Reading mutations in a minibinder against a DUF433 protein

The surface this binder covers on its target, a DUF433 domain-containing protein from Cyanophyceae, is made of helices and loops, with many nonpolar side chains and some charged ones among them. The binder has 72 residues and lays two helices across this surface.

Target sequence: MVQATEHLYIVKDEHILGGEPIIKGTRTSVRAIVETWRMGVSPEEIPQGLPHLTLAQVFDALSYYSDHQDEINAYIERNRIPDELIDPLVRDL

Starting binder sequence: SLEDRLDTVGDELAEQKFFLEIKMEGHLRRTGPPDPEAEAARLMRQIDKEIEDIATDLLGKVAAEAAAEAAQ

Computed backbone of the complex, before any changes:
């Protein structure tokens, strides 16, 4: 079941990422956009690595994050790959 | 459903690979190696291997969960 949110481009679909907030019509989560942004990638640069996204969709995801920080931060922590699974060479990049 | 869980694994792997590629780009900028294309190729091979290892672990967990549910 796809559930609309108060943000135009942000929906929840129980079949995609367990219902995490995603960009409508895609499988790209708000969480992924926030993490990319936190790595120092500007909103204007994000569509360069994710060319199916528009700048409007990216800003809407960041706006959703601004309204729902605790929710998105919880998803970030819940989806963290355990350190024992990450090769130290790749981890330290 | 099993299909949904497998699709979720695929989405998570694609996200992890994307994050590692971003980290690689930052690393190359910070270190400025004499042959950045050769270093990028080397790091991409390591990233691909890491993604395969993560995929093996995640798919093993999906299989174990499915087996446990079938036994109920």
């Amino acid at each position: 079941m796809v559930q609309a949110t108060e943000h135009l481009y942000i929906v929840k679909d129980e079949h995609i990422l367990g219902g995490e907030p995603i960009i409508k019509g895609t499988r790209t989560s708000v969480r992924a956009i926030v993490e990319t942004w936190r790595m120092g990638v500007s909103p204007e640069e994000i569509p360069q690595g994710l060319p199916h996204l528009t700048l409007a969709q990216v800003f809407d995801a960041l706006s959703y994050y601004s309204d729902h920080q605790d929710e998105i931060n919880a998803y970030i922590e819940r989806n963290r790959i355990p350190d024992e699974l990450i090769d130290p060479l790749v981890r330290d990049l | 459903s099993l299909e949904d869980r497998l699709d979720t694994v695929g989405d998570e792997l694609a996200e992890q690979k994307f994050f590692l590629e971003i980290k690689m780009e930052g690393h190359l900028r910070r270190t400025g190696p004499p042959d950045p294309e050769a270093e990028a190729a080397r790091l991409m091979r390591q990233i691909d291997k890491e993604i395969e290892d993560i995929a093996t672990d995640l798919l093993g967990k999906v299989a174990a969960e499915a087996a446990a549910e079938a036994a109920q």

Binder helix 1 runs from the target's H15, L17 and R27, along the target helix that carries A32, T36 and M39, to L93. Helix 2 lies against the target's C-terminal stretch, from I81 to L93. All structures and changes in binding described here are computed, not measured. Each candidate is built from the reference, meaning the best design so far, and compared with it, beginning with the starting binder.

1. What does R42V do in binder helix 2? The candidate comes out behind in the prediction. R42 has no steady contact with the target, yet with valine the binder can no longer be placed reliably. The contacts do not explain this. Valine branches close to the backbone and generally suits helices less well than arginine, so the cost may lie in the binder's own fold.

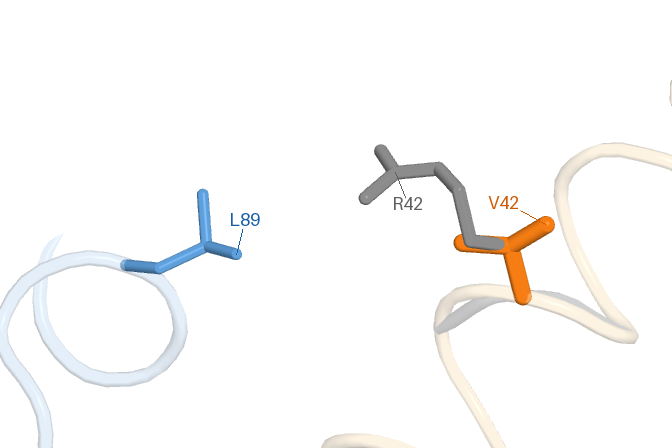
R42V is overlaid on the reference pose near target L89, with the old side chain in gray, the new one in orange and the target in blue. The close-ups each come from a single predicted structure, whose polar contacts are dashed; some don't hold up in repeat predictions, and the text doesn't count them.

2. How does Q46G fare, one turn further along? It scores below the reference. Q46 only grazes target L89 and V90, and the glycine candidate has no dependable bound arrangement. With so little direct contact at stake, one possibility is that flexible glycine loosens helix 2 in this particular sequence.

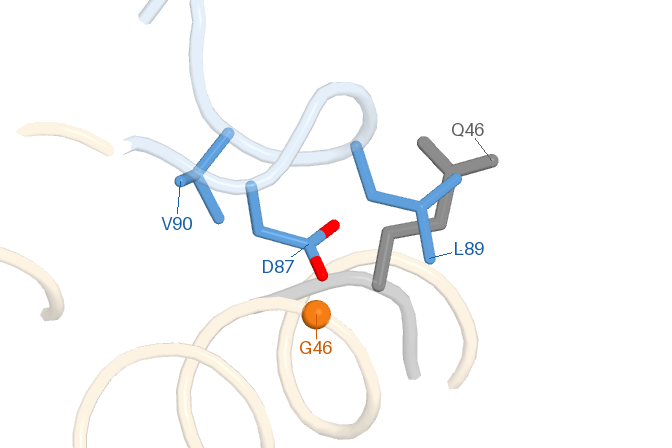
Binder mutation Q46G is shown with target D87, L89 and V90.

3. What follows from the charge reversal E50K? Predicted affinity is lower. Binder E50 rests against target I86 and D87 and hydrogen-bonds to the D87 backbone, while its negative charge sits near that of D87. Lysine would offer a complementary charge, but the modelled complex becomes uncertain, suggesting that charge alone does not decide what fits here.

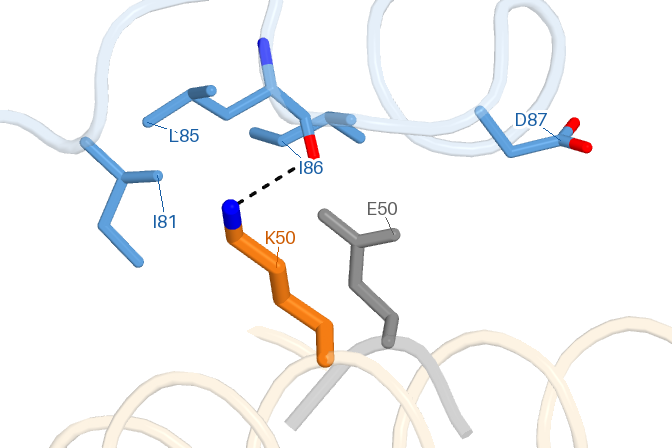
E50K appears among target I81, L85, I86 and D87.

4. Where does G26Q, in helix 1, rank? It comes out far ahead in the prediction and becomes the reference. Glycine makes no lasting contact, whereas the glutamine amide reaches the backbone of target M39 and forms a hydrogen bond. That bond, perhaps helped by glutamine's greater liking for helices, seems to outweigh the losses elsewhere: binder I22 leaves target T36, and binder R30 gives up its hydrogen bond to the target's L93 backbone.

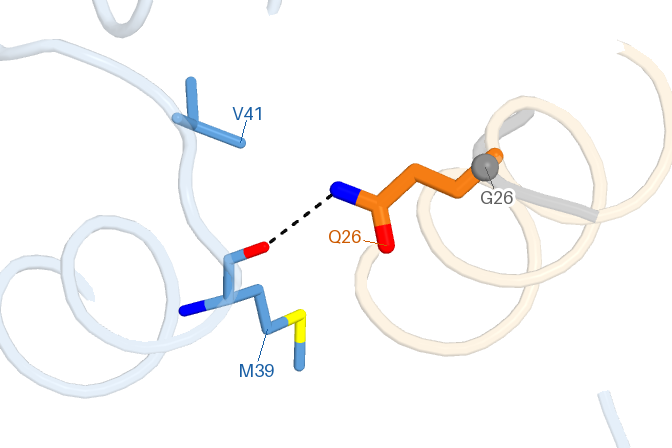
G26Q is drawn beside target M39 and V41.

5. What is the effect of D11T on this new reference? The modelled interaction gets much weaker. Binder D11 lies against target L17 and R27 and forms a salt bridge with the arginine. Neutral threonine cannot supply that charge pairing, which may be why the candidate finds no well-defined position on the target.

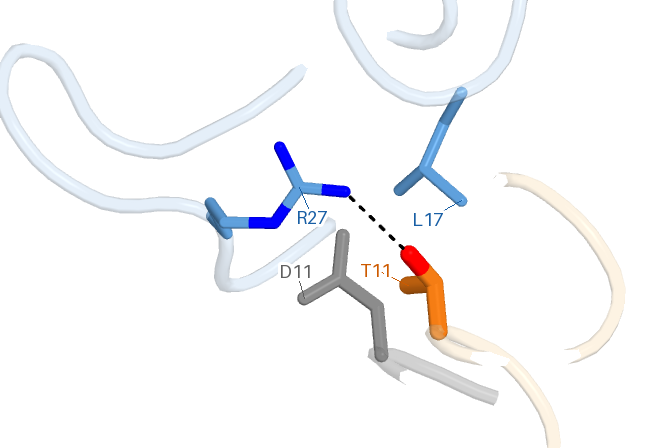
D11T is shown with target L17 and R27.

6. How does F18N compare? It underperforms in silico. The ring of binder F18 covers target T36, G49 and L50, while asparagine only skims the same residues. A short polar amide is probably a poor substitute where a large nonpolar side chain can bury this patch.

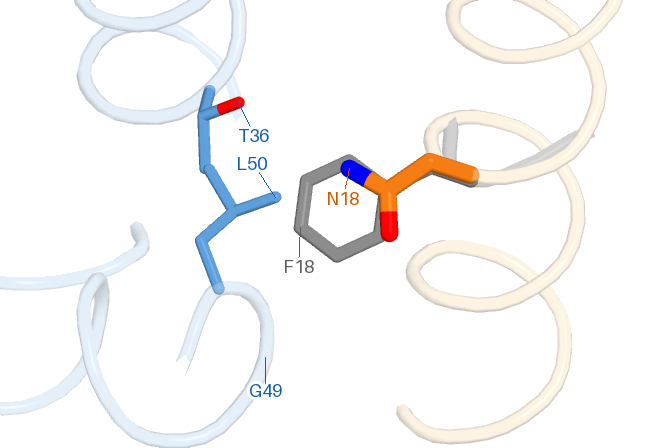
F18N is seen against target T36, G49 and L50.

7. What happens with D11R? The candidate scores far below the reference, and its placement is unreliable. The aspartate that pairs with target R27 gives way to a long, positive side chain. Repulsion from R27 or crowding near target L17 could add to the loss of the salt bridge.

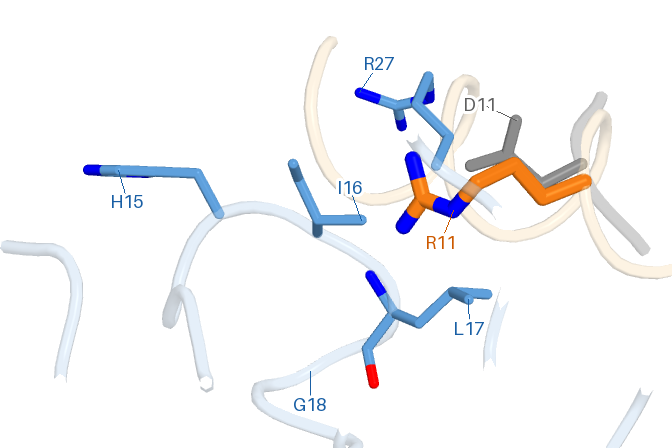
D11R is superimposed on the reference pose near target H15, L17 and R27.

8. And what about D11E? Predicted affinity is much lower. Glutamate keeps the negative charge, yet no trustworthy complex emerges to show it taking over the contacts with target L17 and R27. Taken with the threonine and arginine results, this suggests that the site needs a carboxylate at aspartate's reach, and that even one extra methylene misplaces it.

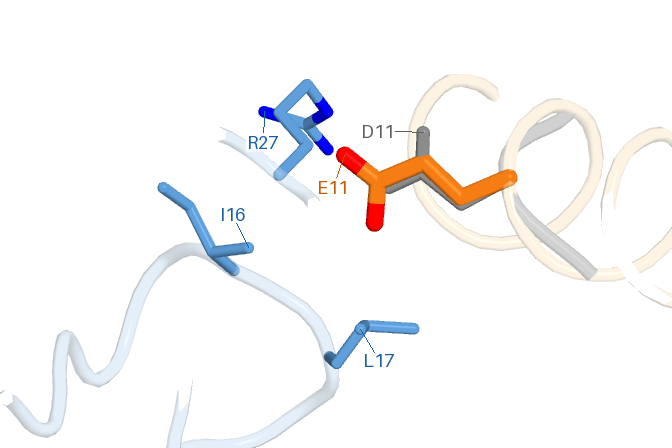
D11E is laid over the reference pose beside target I16, L17 and R27.

9. How does the binder respond to E25R in helix 1? It falls far behind in the prediction. E25 has no consistent partner on the target, and the arginine candidate's binding mode is unresolved, so contacts offer no explanation. Reversing a charge might disturb the binder's internal electrostatics or its overall attraction to the target.

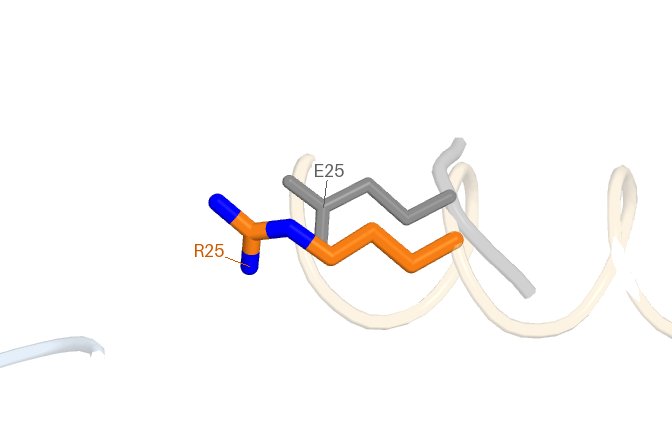
E25R is shown on the binder, with no target residue near enough to draw.

10. What does E50S bring? The modelled interaction gets stronger, and S50 is carried forward alongside Q26. Like glutamate, serine touches target I86 and hydrogen-bonds to the D87 backbone. Elsewhere, binder K23 gains contact with target M39 and a hydrogen bond to the R91 backbone, and binder I47 meets target V90. A small polar side chain may let the binder settle more snugly than either glutamate or lysine allows.

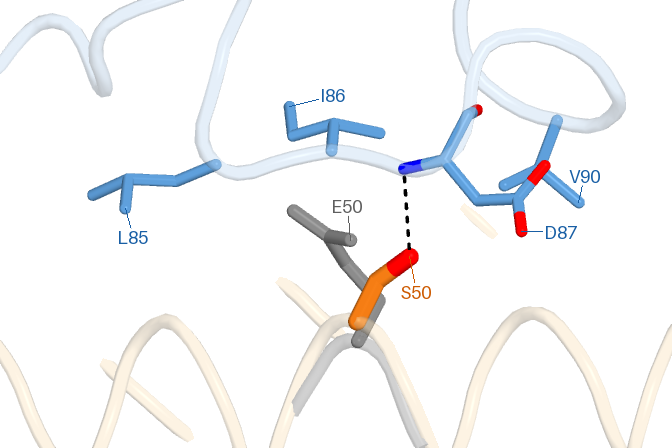
E50S appears with target L85, I86, D87 and V90.

11. Where does T8V place the candidate? It scores far below the reference. Threonine and valine have nearly the same shape and both lean on target L17, so the contacts leave the drop unexplained. The threonine hydroxyl may matter, although it shows no hydrogen bond to the target.

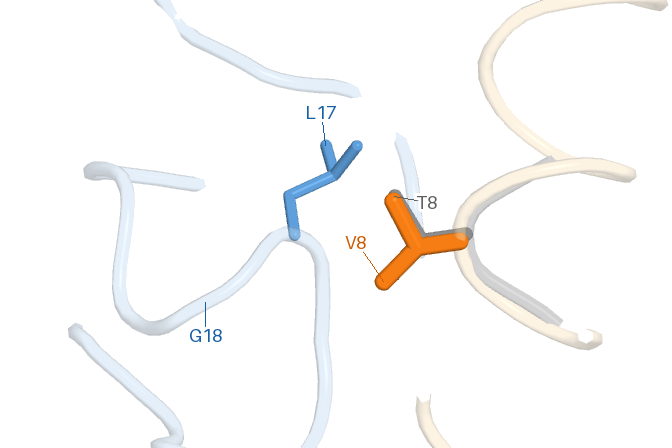
T8V is drawn next to target L17 and G18.

12. What comes of F18M? Predicted affinity is about the same, and the reference keeps F18. Methionine holds on to target L50 but not T36 or G49, and binder K23 loses contact with target L93. Set against the asparagine result, this suggests that a sizeable nonpolar side chain matters more here than an aromatic ring as such.

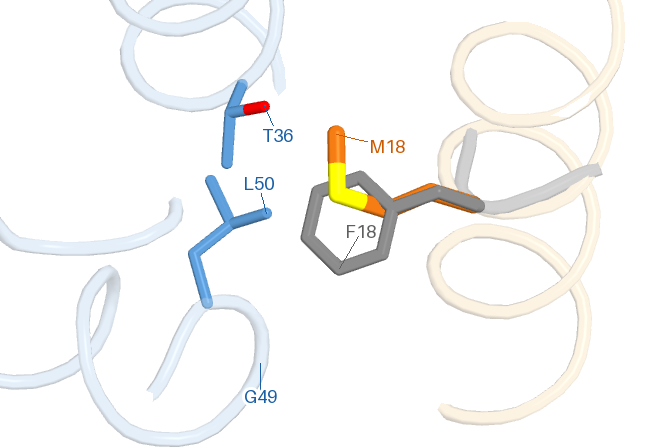
F18M is shown facing target T36, G49 and L50.

13. How does T8W perform? It comes out behind in the prediction. Tryptophan still contacts target L17, but further along the helix binder K23 parts from target L93. The bulky ring gains no new partner and, like valine, lacks threonine's hydroxyl; it may also shift how the helix sits.

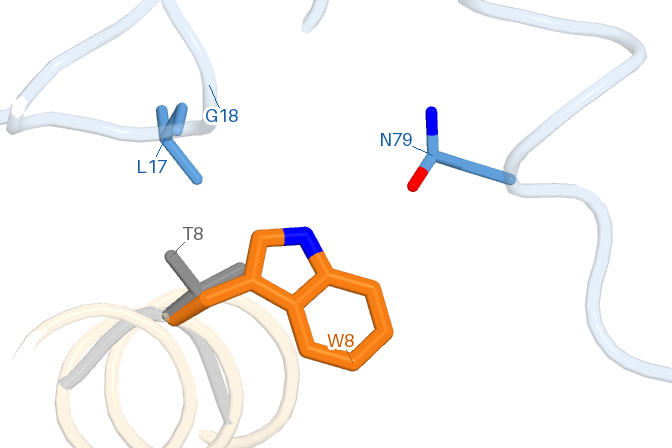
T8W is pictured with target L17, G18 and N79.

14. What is the result of Q26H? The modelled interaction becomes much weaker. Histidine rests on target V41 in place of glutamine's hydrogen bond to the M39 backbone, and binder I22 loses its own contact with V41. Binder E15 gains a hydrogen bond to target S29 and escapes the like charge of target E35, but this does not compensate. The rigid ring probably cannot reach the backbone as the flexible amide does.

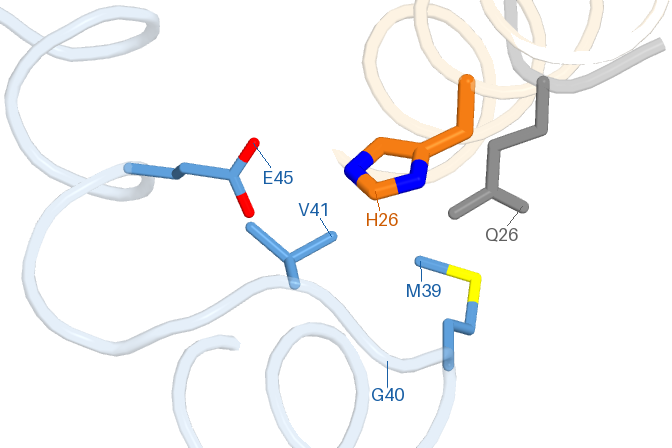
Q26H is shown among target M39, G40, V41 and E45.

15. How does T8H measure up? It underperforms the reference in silico. Histidine touches target L17 just as threonine does, so the contacts again give no clear cause. Valine, tryptophan and histidine all keep that contact and all lose ground, which points to a preference for a small, hydroxyl-bearing residue.

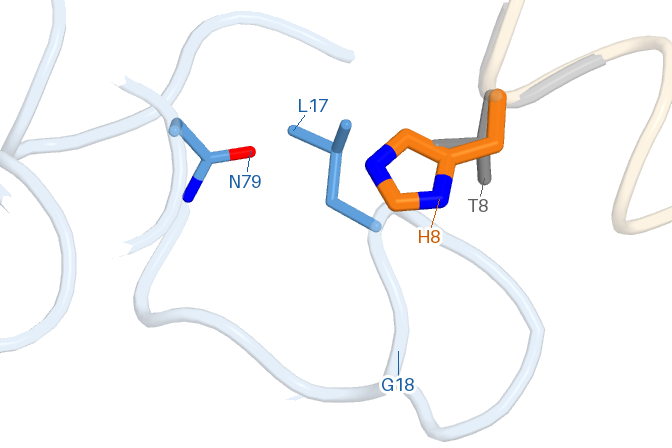
T8H appears beside target L17, G18 and N79.

16. What does the prediction make of D7Q? The candidate scores about level with the reference, so D7 stays. Aspartate only brushes target R27, while glutamine lies more fully against it. The added packing may be offset by the loss of a negative charge near the arginine, or the position may simply contribute little.

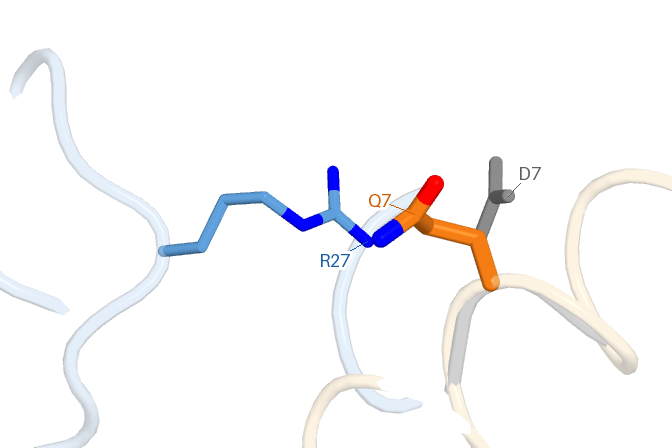
D7Q is drawn with target R27.

17. How does Q46G fare in a binder that carries Q26 and S50? It outperforms the reference in silico and is kept. Here Q46 presses against target D87 and L89, whereas glycine has only faint contact with those residues and V90. Binder L43 now reaches target V90 and binder K49 reaches target D87, though binder K23 loses its hydrogen bond to the R91 backbone. Removing the side chain may make room for its helix 2 neighbours. Since the same mutation scores below the starting binder, any such benefit seems to depend on Q26, S50 or both.

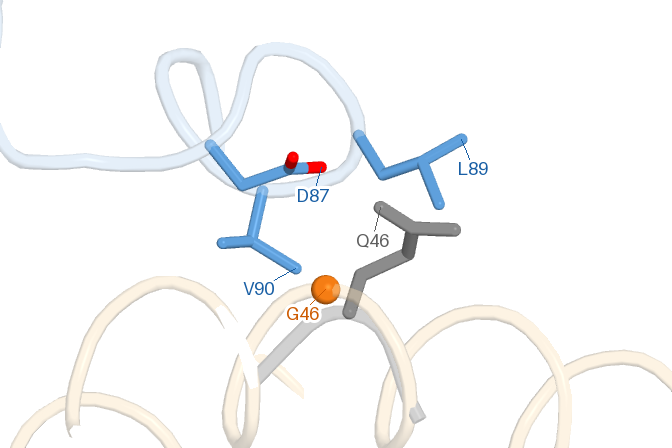
Q46G is seen alongside target D87, L89 and V90.

The best design overall is G26Q/Q46G/E50S. Its predicted affinity is far higher than that of the starting binder, and its interface is modelled with confidence.

Final binder sequence: SLEDRLDTVGDELAEQKFFLEIKMEQHLRRTGPPDPEAEAARLMRGIDKSIEDIATDLLGKVAAEAAAEAAQ

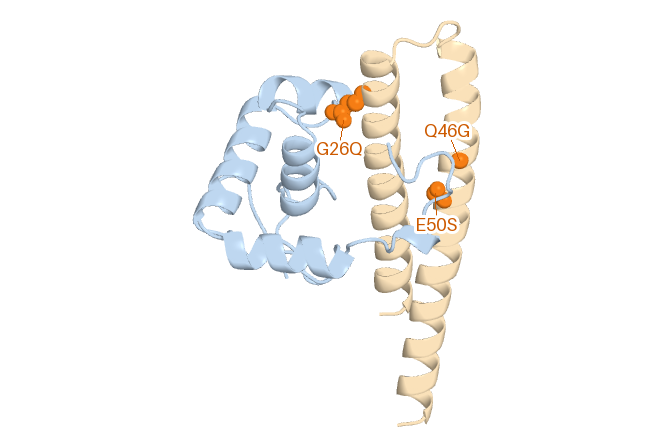
The whole final complex shows the target in pale blue and the binder in pale orange, with side chains that differ from the start as orange spheres.

What does this target want from a binder? On helix 1, the predictions favor threonine at position 8 against target L17, aspartate at 11 to pair with target R27, a large nonpolar residue such as phenylalanine or methionine at 18 against target L50, and glutamine at 26 to hydrogen-bond to the target's M39 backbone. Binder F19, I22 and K23 also gather around M39, while D4 bonds to target H15 and E15 pairs with target R31, although no candidate tests these positions.

On helix 2, the predictions favor a small polar serine at 50, beside target I86 and the D87 backbone. With Q26 and S50 present they also favor glycine at 46, with binder L43 and I47 lying against target V90. They disfavor changing the length or charge of D11, replacing T8 with valine or an aromatic ring, a short polar residue at 18, histidine at 26 and lysine at 50. They also go against E25R and R42V, so a position without steady target contact is not necessarily free to change.